# A nanobody at the leucine patch of a GntR-type protein

A polar glutamine sits among leucines and prolines on this target, offering a hydrogen bond in otherwise oily surroundings. The target is an HTH gntR-type domain-containing protein from Thermoanaerobaculum, shown here as what may be a single domain, and the binder is a nanobody. Every structure and outcome below is a computer prediction of how the two fit together, with nothing measured.

Target sequence: MNLNLDPTDPTPLWSQLAQRLRELVATGRLAPGDPVPSVRVLARQLTLNPATVSKALQALVAEGVFTVRRGEGTFVAPDPPRMSDQQRRQALAKAAFGYAVQARTLRASLGEAQDALAQQWAQLDQNRGEP

Starting nanobody: QVQLQESGGGLVQAGGSLRLSCAVSGITFYENIMYWYRQAPGKQRELVAIIKVFGFTNYADSAKGRFTISRDNTKNTVYLQMDNLKPEDTAVYYCNAESVDGQYWGQGTQVTVSS

Computed backbone of the complex, before any changes:
Amino acid sequence: MNLNLDPTDPTPLWSQLAQRLRELVATGRLAPGDPVPSVRVLARQLTLNPATVSKALQALVAEGVFTVRRGEGTFVAPDPPRMSDQQRRQALAKAAFGYAVQARTLRASLGEAQDALAQQWAQLDQNRGEP
Amino acid sequence: QVQLQESGGGLVQAGGSLRLSCAVSGITFYENIMYWYRQAPGKQRELVAIIKVFGFTNYADSAKGRFTISRDNTKNTVYLQMDNLKPEDTAVYYCNAESVDGQYWGQGTQVTVSS
Repeated sequence: MNLNLDPTDPTPLWSQLAQRLRELVATGRLAPGDPVPSVRVLARQLTLNPATVSKALQALVAEGVFTVRRGEGTFVAPDPPRMSDQQRRQALAKAAFGYAVQARTLRASLGEAQDALAQQWAQLDQNRGEP
Repeated sequence: QVQLQESGGGLVQAGGSLRLSCAVSGITFYENIMYWYRQAPGKQRELVAIIKVFGFTNYADSAKGRFTISRDNTKNTVYLQMDNLKPEDTAVYYCNAESVDGQYWGQGTQVTVSS
């Protein structure tokens, strides 16, 4: 599980962080109601400027992905917003293109690429570990 | 009062697997960094694996590809899955919790890998 922020990317670090946290919520790695560590803790552990972390968290609260409970901190919202069908299809297409390019670079056949994807999909279900 | 209790150690044949657990109480678990260290007889304690917030991990070179650190915030427990064990992995394994208030150590659990 890697944060994978890229300082050479023209996208600001706070926006990259916000996107990674959205992905954690979308994949279930952060569940509704889960506590989110403080800005100070996140900045220290992720080696990021506190302003960068604060801006990312504020953006996610404004989007309804996170919610603030007064006196208790920040939490994953109980019903985070869903992408439109068009946005969802576009995001899937973008991810699939990147995977296809990598698979072709490795000289994988379509069947090999599909099998590898199916295996990783099945592992995500097994690795959720929901109590 | 902070307590760390390792378990899951034992004797295993080379090539086998073990899963270590470390149960943690007395701190805010989801915010802390968890470490596994090990110490073989006559050697210095060495880092094995780290797990941070959101499940971000780092591994010592000797552990990469064979060991997996994980955490369960609902059980306040960190795990070390050790696969393809070698005799040189024989050591006492310690968990360590780092919080804003300091670092805390468990008592250790013995892992012995026979050839």

Residues are numbered sequentially along each chain, without an antibody numbering scheme. Each design is compared with the reference, the best design up to that point.

## CDR1 and the target's Gln45

The first design changes the binder's Glu31 to Val and Val53 to Arg. Glu31, in the CDR1 loop, lies against the target's Pro37 and Val41, while Val53, in CDR2, meets Pro37, Leu42, Gln45 and Leu46. Both hydrogen-bond to Gln45 through their backbones. The pair is predicted to diminish binding sharply, and no reliable pose emerges. A long, charged arginine probably suits this oily spot poorly, but either substitution could be responsible.

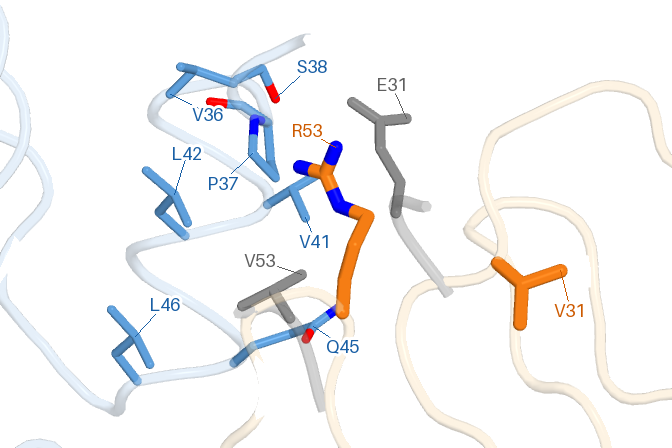
Binder Glu31 to Val and Val53 to Arg near the target's Pro37, Val41, Leu42 and Gln45, with old side chains gray, new ones orange and target residues blue. Throughout, dashed lines are the polar contacts of just the one model drawn; the text follows the consensus of the predictions, so the two can differ.

Next comes the binder's Asn32 to Leu, at a position that only grazes the target's Gln45. The modelled interface improves, and this design becomes the reference. Leucine makes just as little contact, so the contacts do not explain the gain.

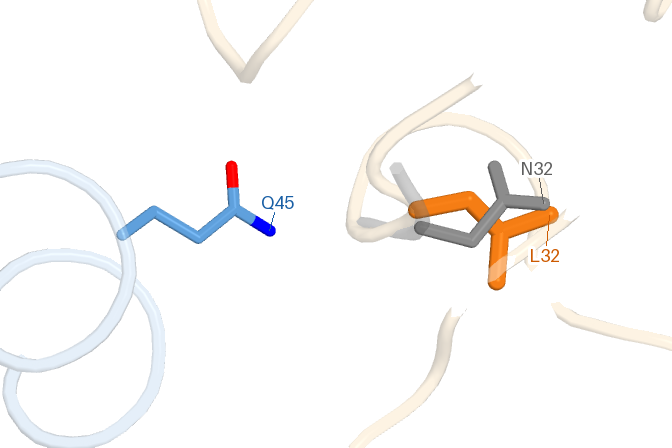
Binder Asn32 to Leu beside the target's Gln45.

The same position then goes from Leu32 to Ala, trimming the side chain that brushes Gln45. This is predicted to boost binding, and Ala32 carries forward. Alanine also hardly reaches Gln45, but the binder's Val53 picks up a contact with the target's Leu46. Position 32 may act indirectly, through how the loops settle.

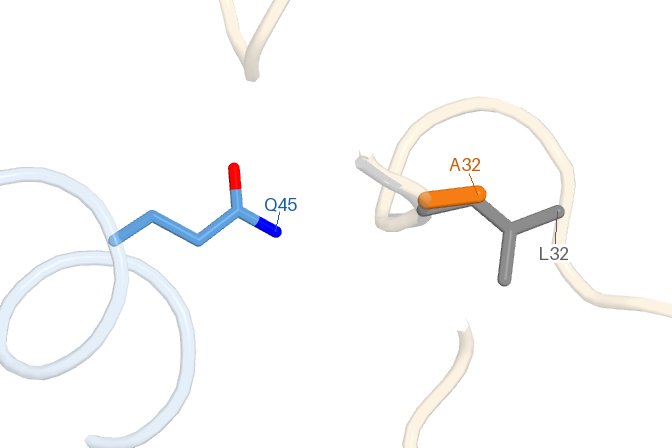
Binder Leu32 to Ala next to the target's Gln45.

The binder's Tyr30 rests on the target's Pro35 and Pro37. With Tyr30 to Lys, the modelled interaction gets much weaker, and the nanobody has no dependable placement. Aromatic rings stack well on prolines, and a flexible, charged chain likely cannot supply that flat face.

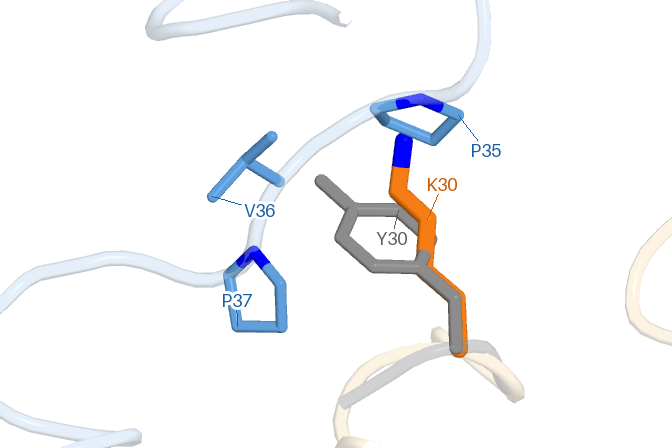
Binder Tyr30 to Lys by the target's Pro35 and Pro37.

In the reference, the binder's Glu31 touches Pro37 and Val41, keeps its backbone bond to Gln45, and also hydrogen-bonds to the backbone of the target's Ser38. Glu31 to Asn is predicted to weaken binding greatly. The nanobody docks differently, with Asn31 only skimming the target's Leu24 and Arg29. Shorter and uncharged, asparagine may be unable to hold Ser38 as glutamate does.

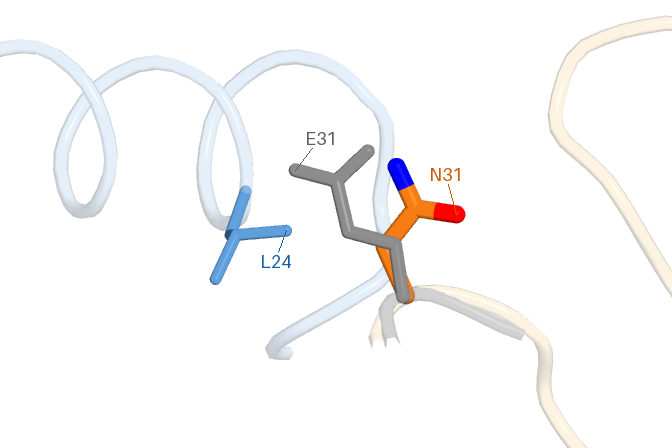
Binder Glu31 to Asn, shown with the target's Leu24.

## CDR2, the leucines and the target's N-terminus

The binder's Lys52 donates a hydrogen bond to the backbone of the target's Gln45. After Lys52 to Thr, the modelled interface deteriorates badly, leaving no trustworthy pose. Threonine lacks both the reach and the positive charge of lysine, and either could matter.

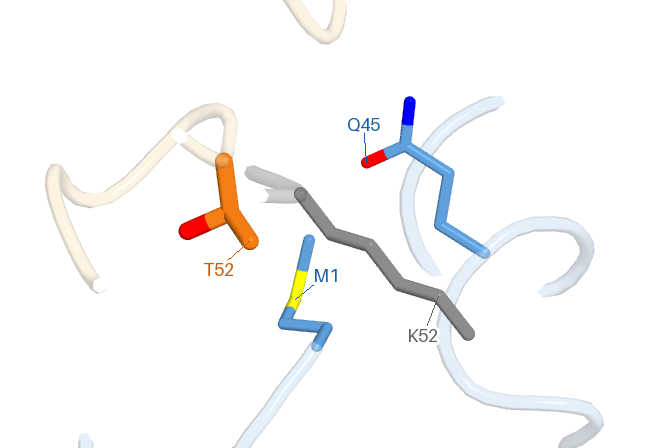
Binder Lys52 to Thr near the target's Met1 and Gln45.

Another design pairs the binder's Phe56 to Ile with Ser99 to Gly. Phe56 spreads across the target's Met1, Asn2, Leu3 and Leu46, whereas Ser99, in CDR3, has no lasting contact. The design is predicted to bind more tightly, and both substitutions enter the reference.

Ile56 touches only Leu3, Gly99 stays clear of the target, and Val53 loses Leu46, so a better prediction can come with less packing. In this design the binder's Thr57 hydrogen-bonds to the backbone of Met1. A compact isoleucine might leave room for that pairing, though glycine could equally be helping by relaxing CDR3.

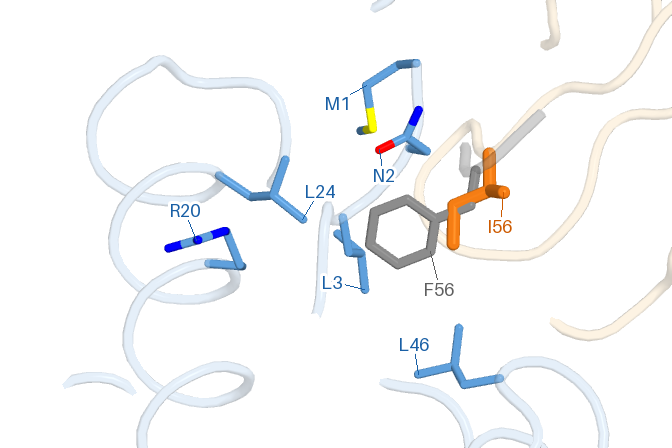
Binder Phe56 to Ile among the target's Met1, Asn2, Leu3 and Leu46.

The binder's Phe54 nestles into a patch formed by the target's Leu21, Leu24, Leu30, Pro37 and Leu42. Phe54 to Met is predicted to diminish binding severely. Methionine reaches the same residues, although Val53 slips off Leu42. Being hydrophobic seems insufficient here: a broad, rigid ring probably fills the space better than a flexible chain.

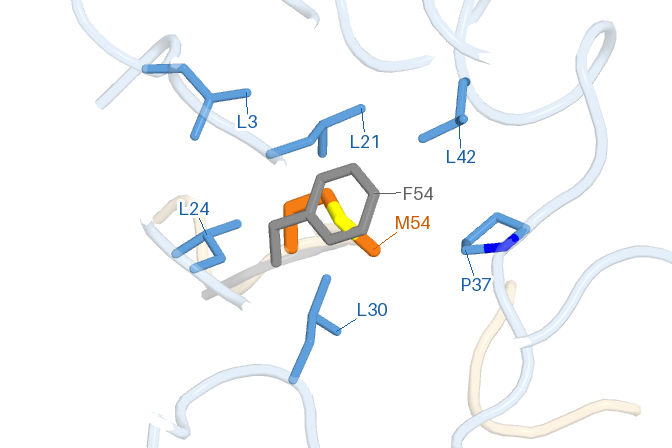
Binder Phe54 to Met against the target's Leu21, Leu24, Leu30, Pro37 and Leu42.

## The prolines and the rim of the site

Back at the target's Pro35 and Pro37, the binder's Tyr30 to Phe removes the hydroxyl from the ring covering them. Predicted binding is essentially unchanged, and the reference keeps tyrosine. Phenylalanine lies on both prolines too, suggesting that the ring does the work.

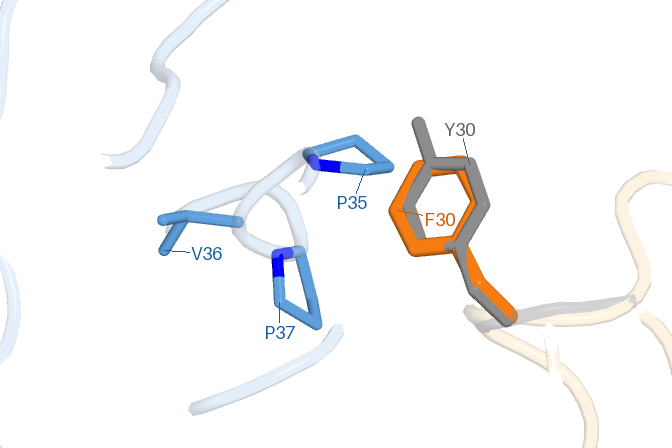
Binder Tyr30 to Phe over the target's Pro35 and Pro37.

In the current reference, the binder's Lys52 makes only glancing contact with the target's Gln45. Lys52 to Ser is predicted to bind far more weakly, with no convincing pose. So faint a contact cannot explain the loss. Since threonine fares similarly, lysine's length or charge may support the loop or the docking in a less direct way.

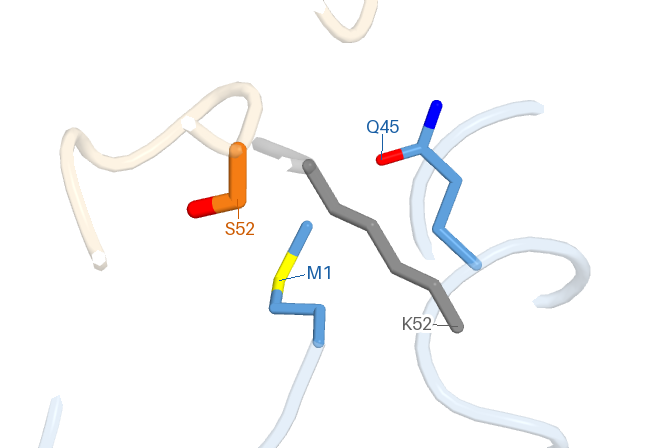
Binder Lys52 to Ser alongside the target's Met1 and Gln45.

Two binder positions now change together: Tyr30 to Leu on the proline pair, and Ile56 to Leu on the target's Leu3. The modelled interaction gets far weaker. Leu30 still meets both prolines and Leu56 reaches Met1, Asn2 and Leu3, but the pose shifts and the binder's Glu31 loses Pro37. The missing ring at 30 or the altered branching at 56 could be the cause.

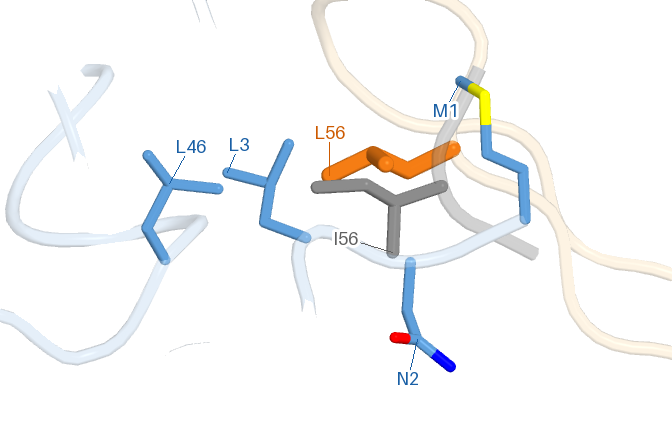
Binder Ile56 to Leu near the target's Met1, Asn2 and Leu3.

## Val53 and its neighbours

The binder's Val53 sits against the target's Pro37, Leu42 and Gln45, with its backbone bonded to Gln45, while Ile56 contacts Leu3. Val53 to Leu together with Ile56 to Phe is predicted to weaken binding considerably. In a shifted pose, Leu53 touches Met1, Pro37 and Gln45 but gives up Leu42 and the hydrogen bond. Phe56 meets Met1 and Leu3, and the binder's Thr57 loses its bonds to Met1. Extra bulk at either position may push the loop out of place.

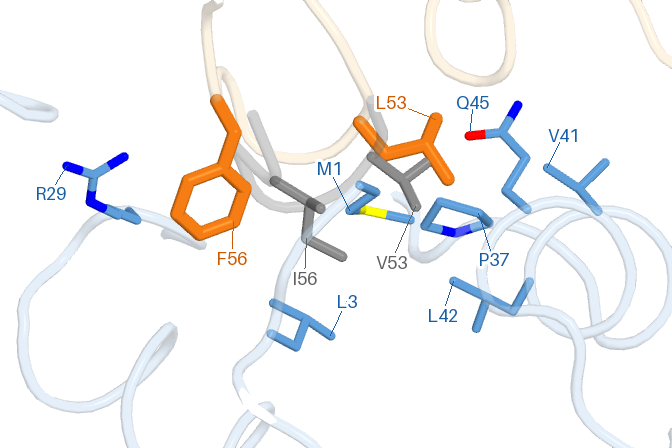
Binder Val53 to Leu and Ile56 to Phe with the target's Met1, Leu3, Pro37, Leu42 and Gln45.

Val53 to Pro and Phe54 to Leu alter the binder's contact with Gln45 and its hold on the leucine patch at once. The modelled interface deteriorates drastically, and no credible pose is found. Proline has no backbone NH to donate and restricts the loop, while leucine lacks the ring. Either might be enough.

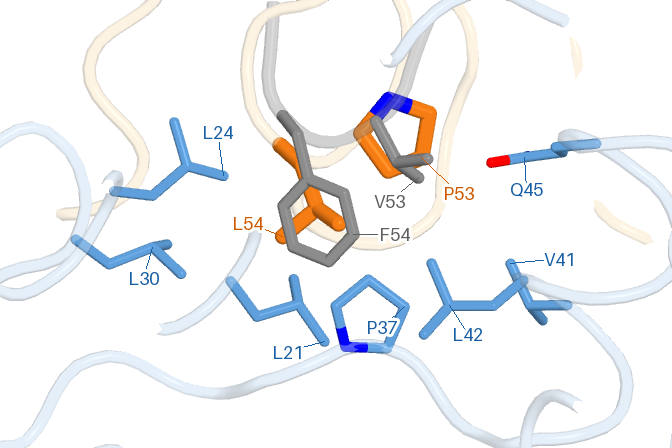
Binder Val53 to Pro and Phe54 to Leu amid the target's Leu21, Leu24, Leu30, Pro37, Leu42 and Gln45.

On its own, the binder's Val53 to Asp puts a charge where valine meets Pro37, Leu42 and Gln45. The design is predicted to bind much more weakly and has no well-defined placement. Burying a carboxylate against proline and leucine likely costs too much in lost contact with water.

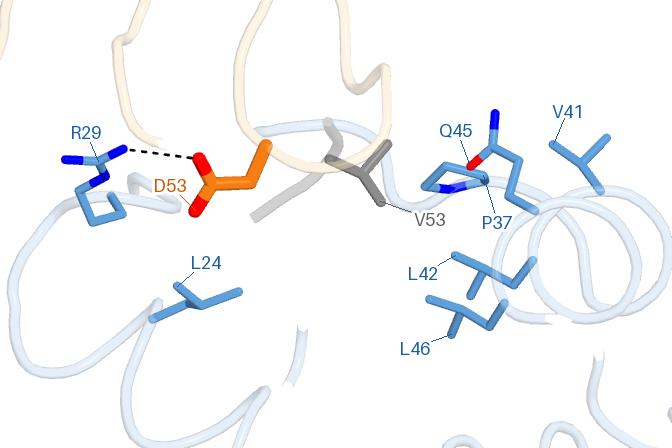
Binder Val53 to Asp facing the target's Pro37, Leu42 and Gln45.

The binder's Ile56 to Tyr replaces the side chain resting on the target's Leu3. This is predicted to diminish binding steeply. Tyrosine lies against Asn2 instead, suggesting that its large, polar-tipped ring cannot take over isoleucine's seat.

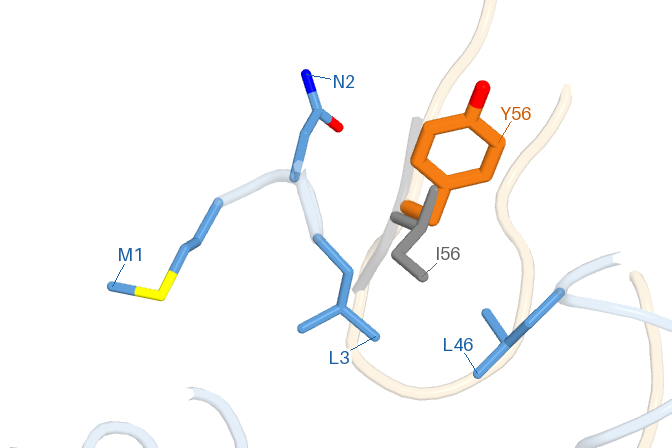
Binder Ile56 to Tyr beside the target's Met1, Asn2 and Leu3.

The binder's Glu31 to Met and Val53 to Thr change two residues that both touch Pro37 and bond to Gln45, with Glu31 also holding Ser38. The modelled interaction becomes much weaker. The nanobody adopts another pose, with Met31 on the target's Leu24 and Thr53 just brushing Leu3 and Leu24. Losing the carboxylate, adding a hydroxyl in an oily spot, or both may dislodge it.

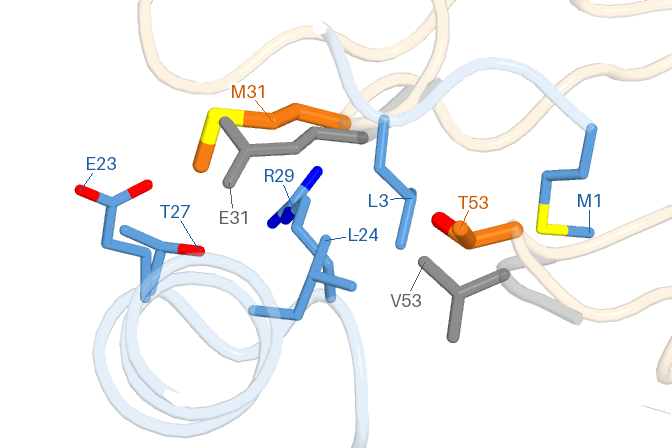
Binder Glu31 to Met and Val53 to Thr, shown with the target's Leu3, Leu24 and Arg29.

## What this target wants

The best design carries Asn32 to Ala, Phe56 to Ile and Ser99 to Gly. It is predicted to bind far more tightly than the starting nanobody, with a confidently modelled interface.

Final nanobody: QVQLQESGGGLVQAGGSLRLSCAVSGITFYEAIMYWYRQAPGKQRELVAIIKVFGITNYADSAKGRFTISRDNTKNTVYLQMDNLKPEDTAVYYCNAEGVDGQYWGQGTQVTVSS

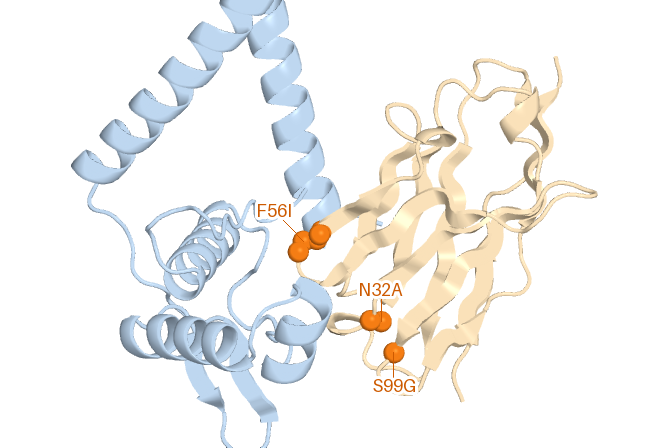
The final complex, with the target pale blue, the binder pale orange and side chains that differ from the start as orange spheres.

The predictions favor a hydrophobic centre on the binder: phenylalanine at 54 in the target's leucine patch, and a small, nonpolar valine at 53 against Pro37 and Leu42. In CDR1, they favor tyrosine or phenylalanine at 30 over the prolines, and glutamate at 31 reaching Ser38. The backbones of 31 and 53 hold the target's Gln45, and the binder's Ile33 rests against it.

Around the edge, they favor alanine at 32, lysine at 52, and isoleucine at 56 together with glycine at 99, with Thr57 paired to the target's Met1. They argue against charge at 53, flexible replacements for the rings at 30 and 54, short polar side chains at 31 or 52, and tyrosine at 56.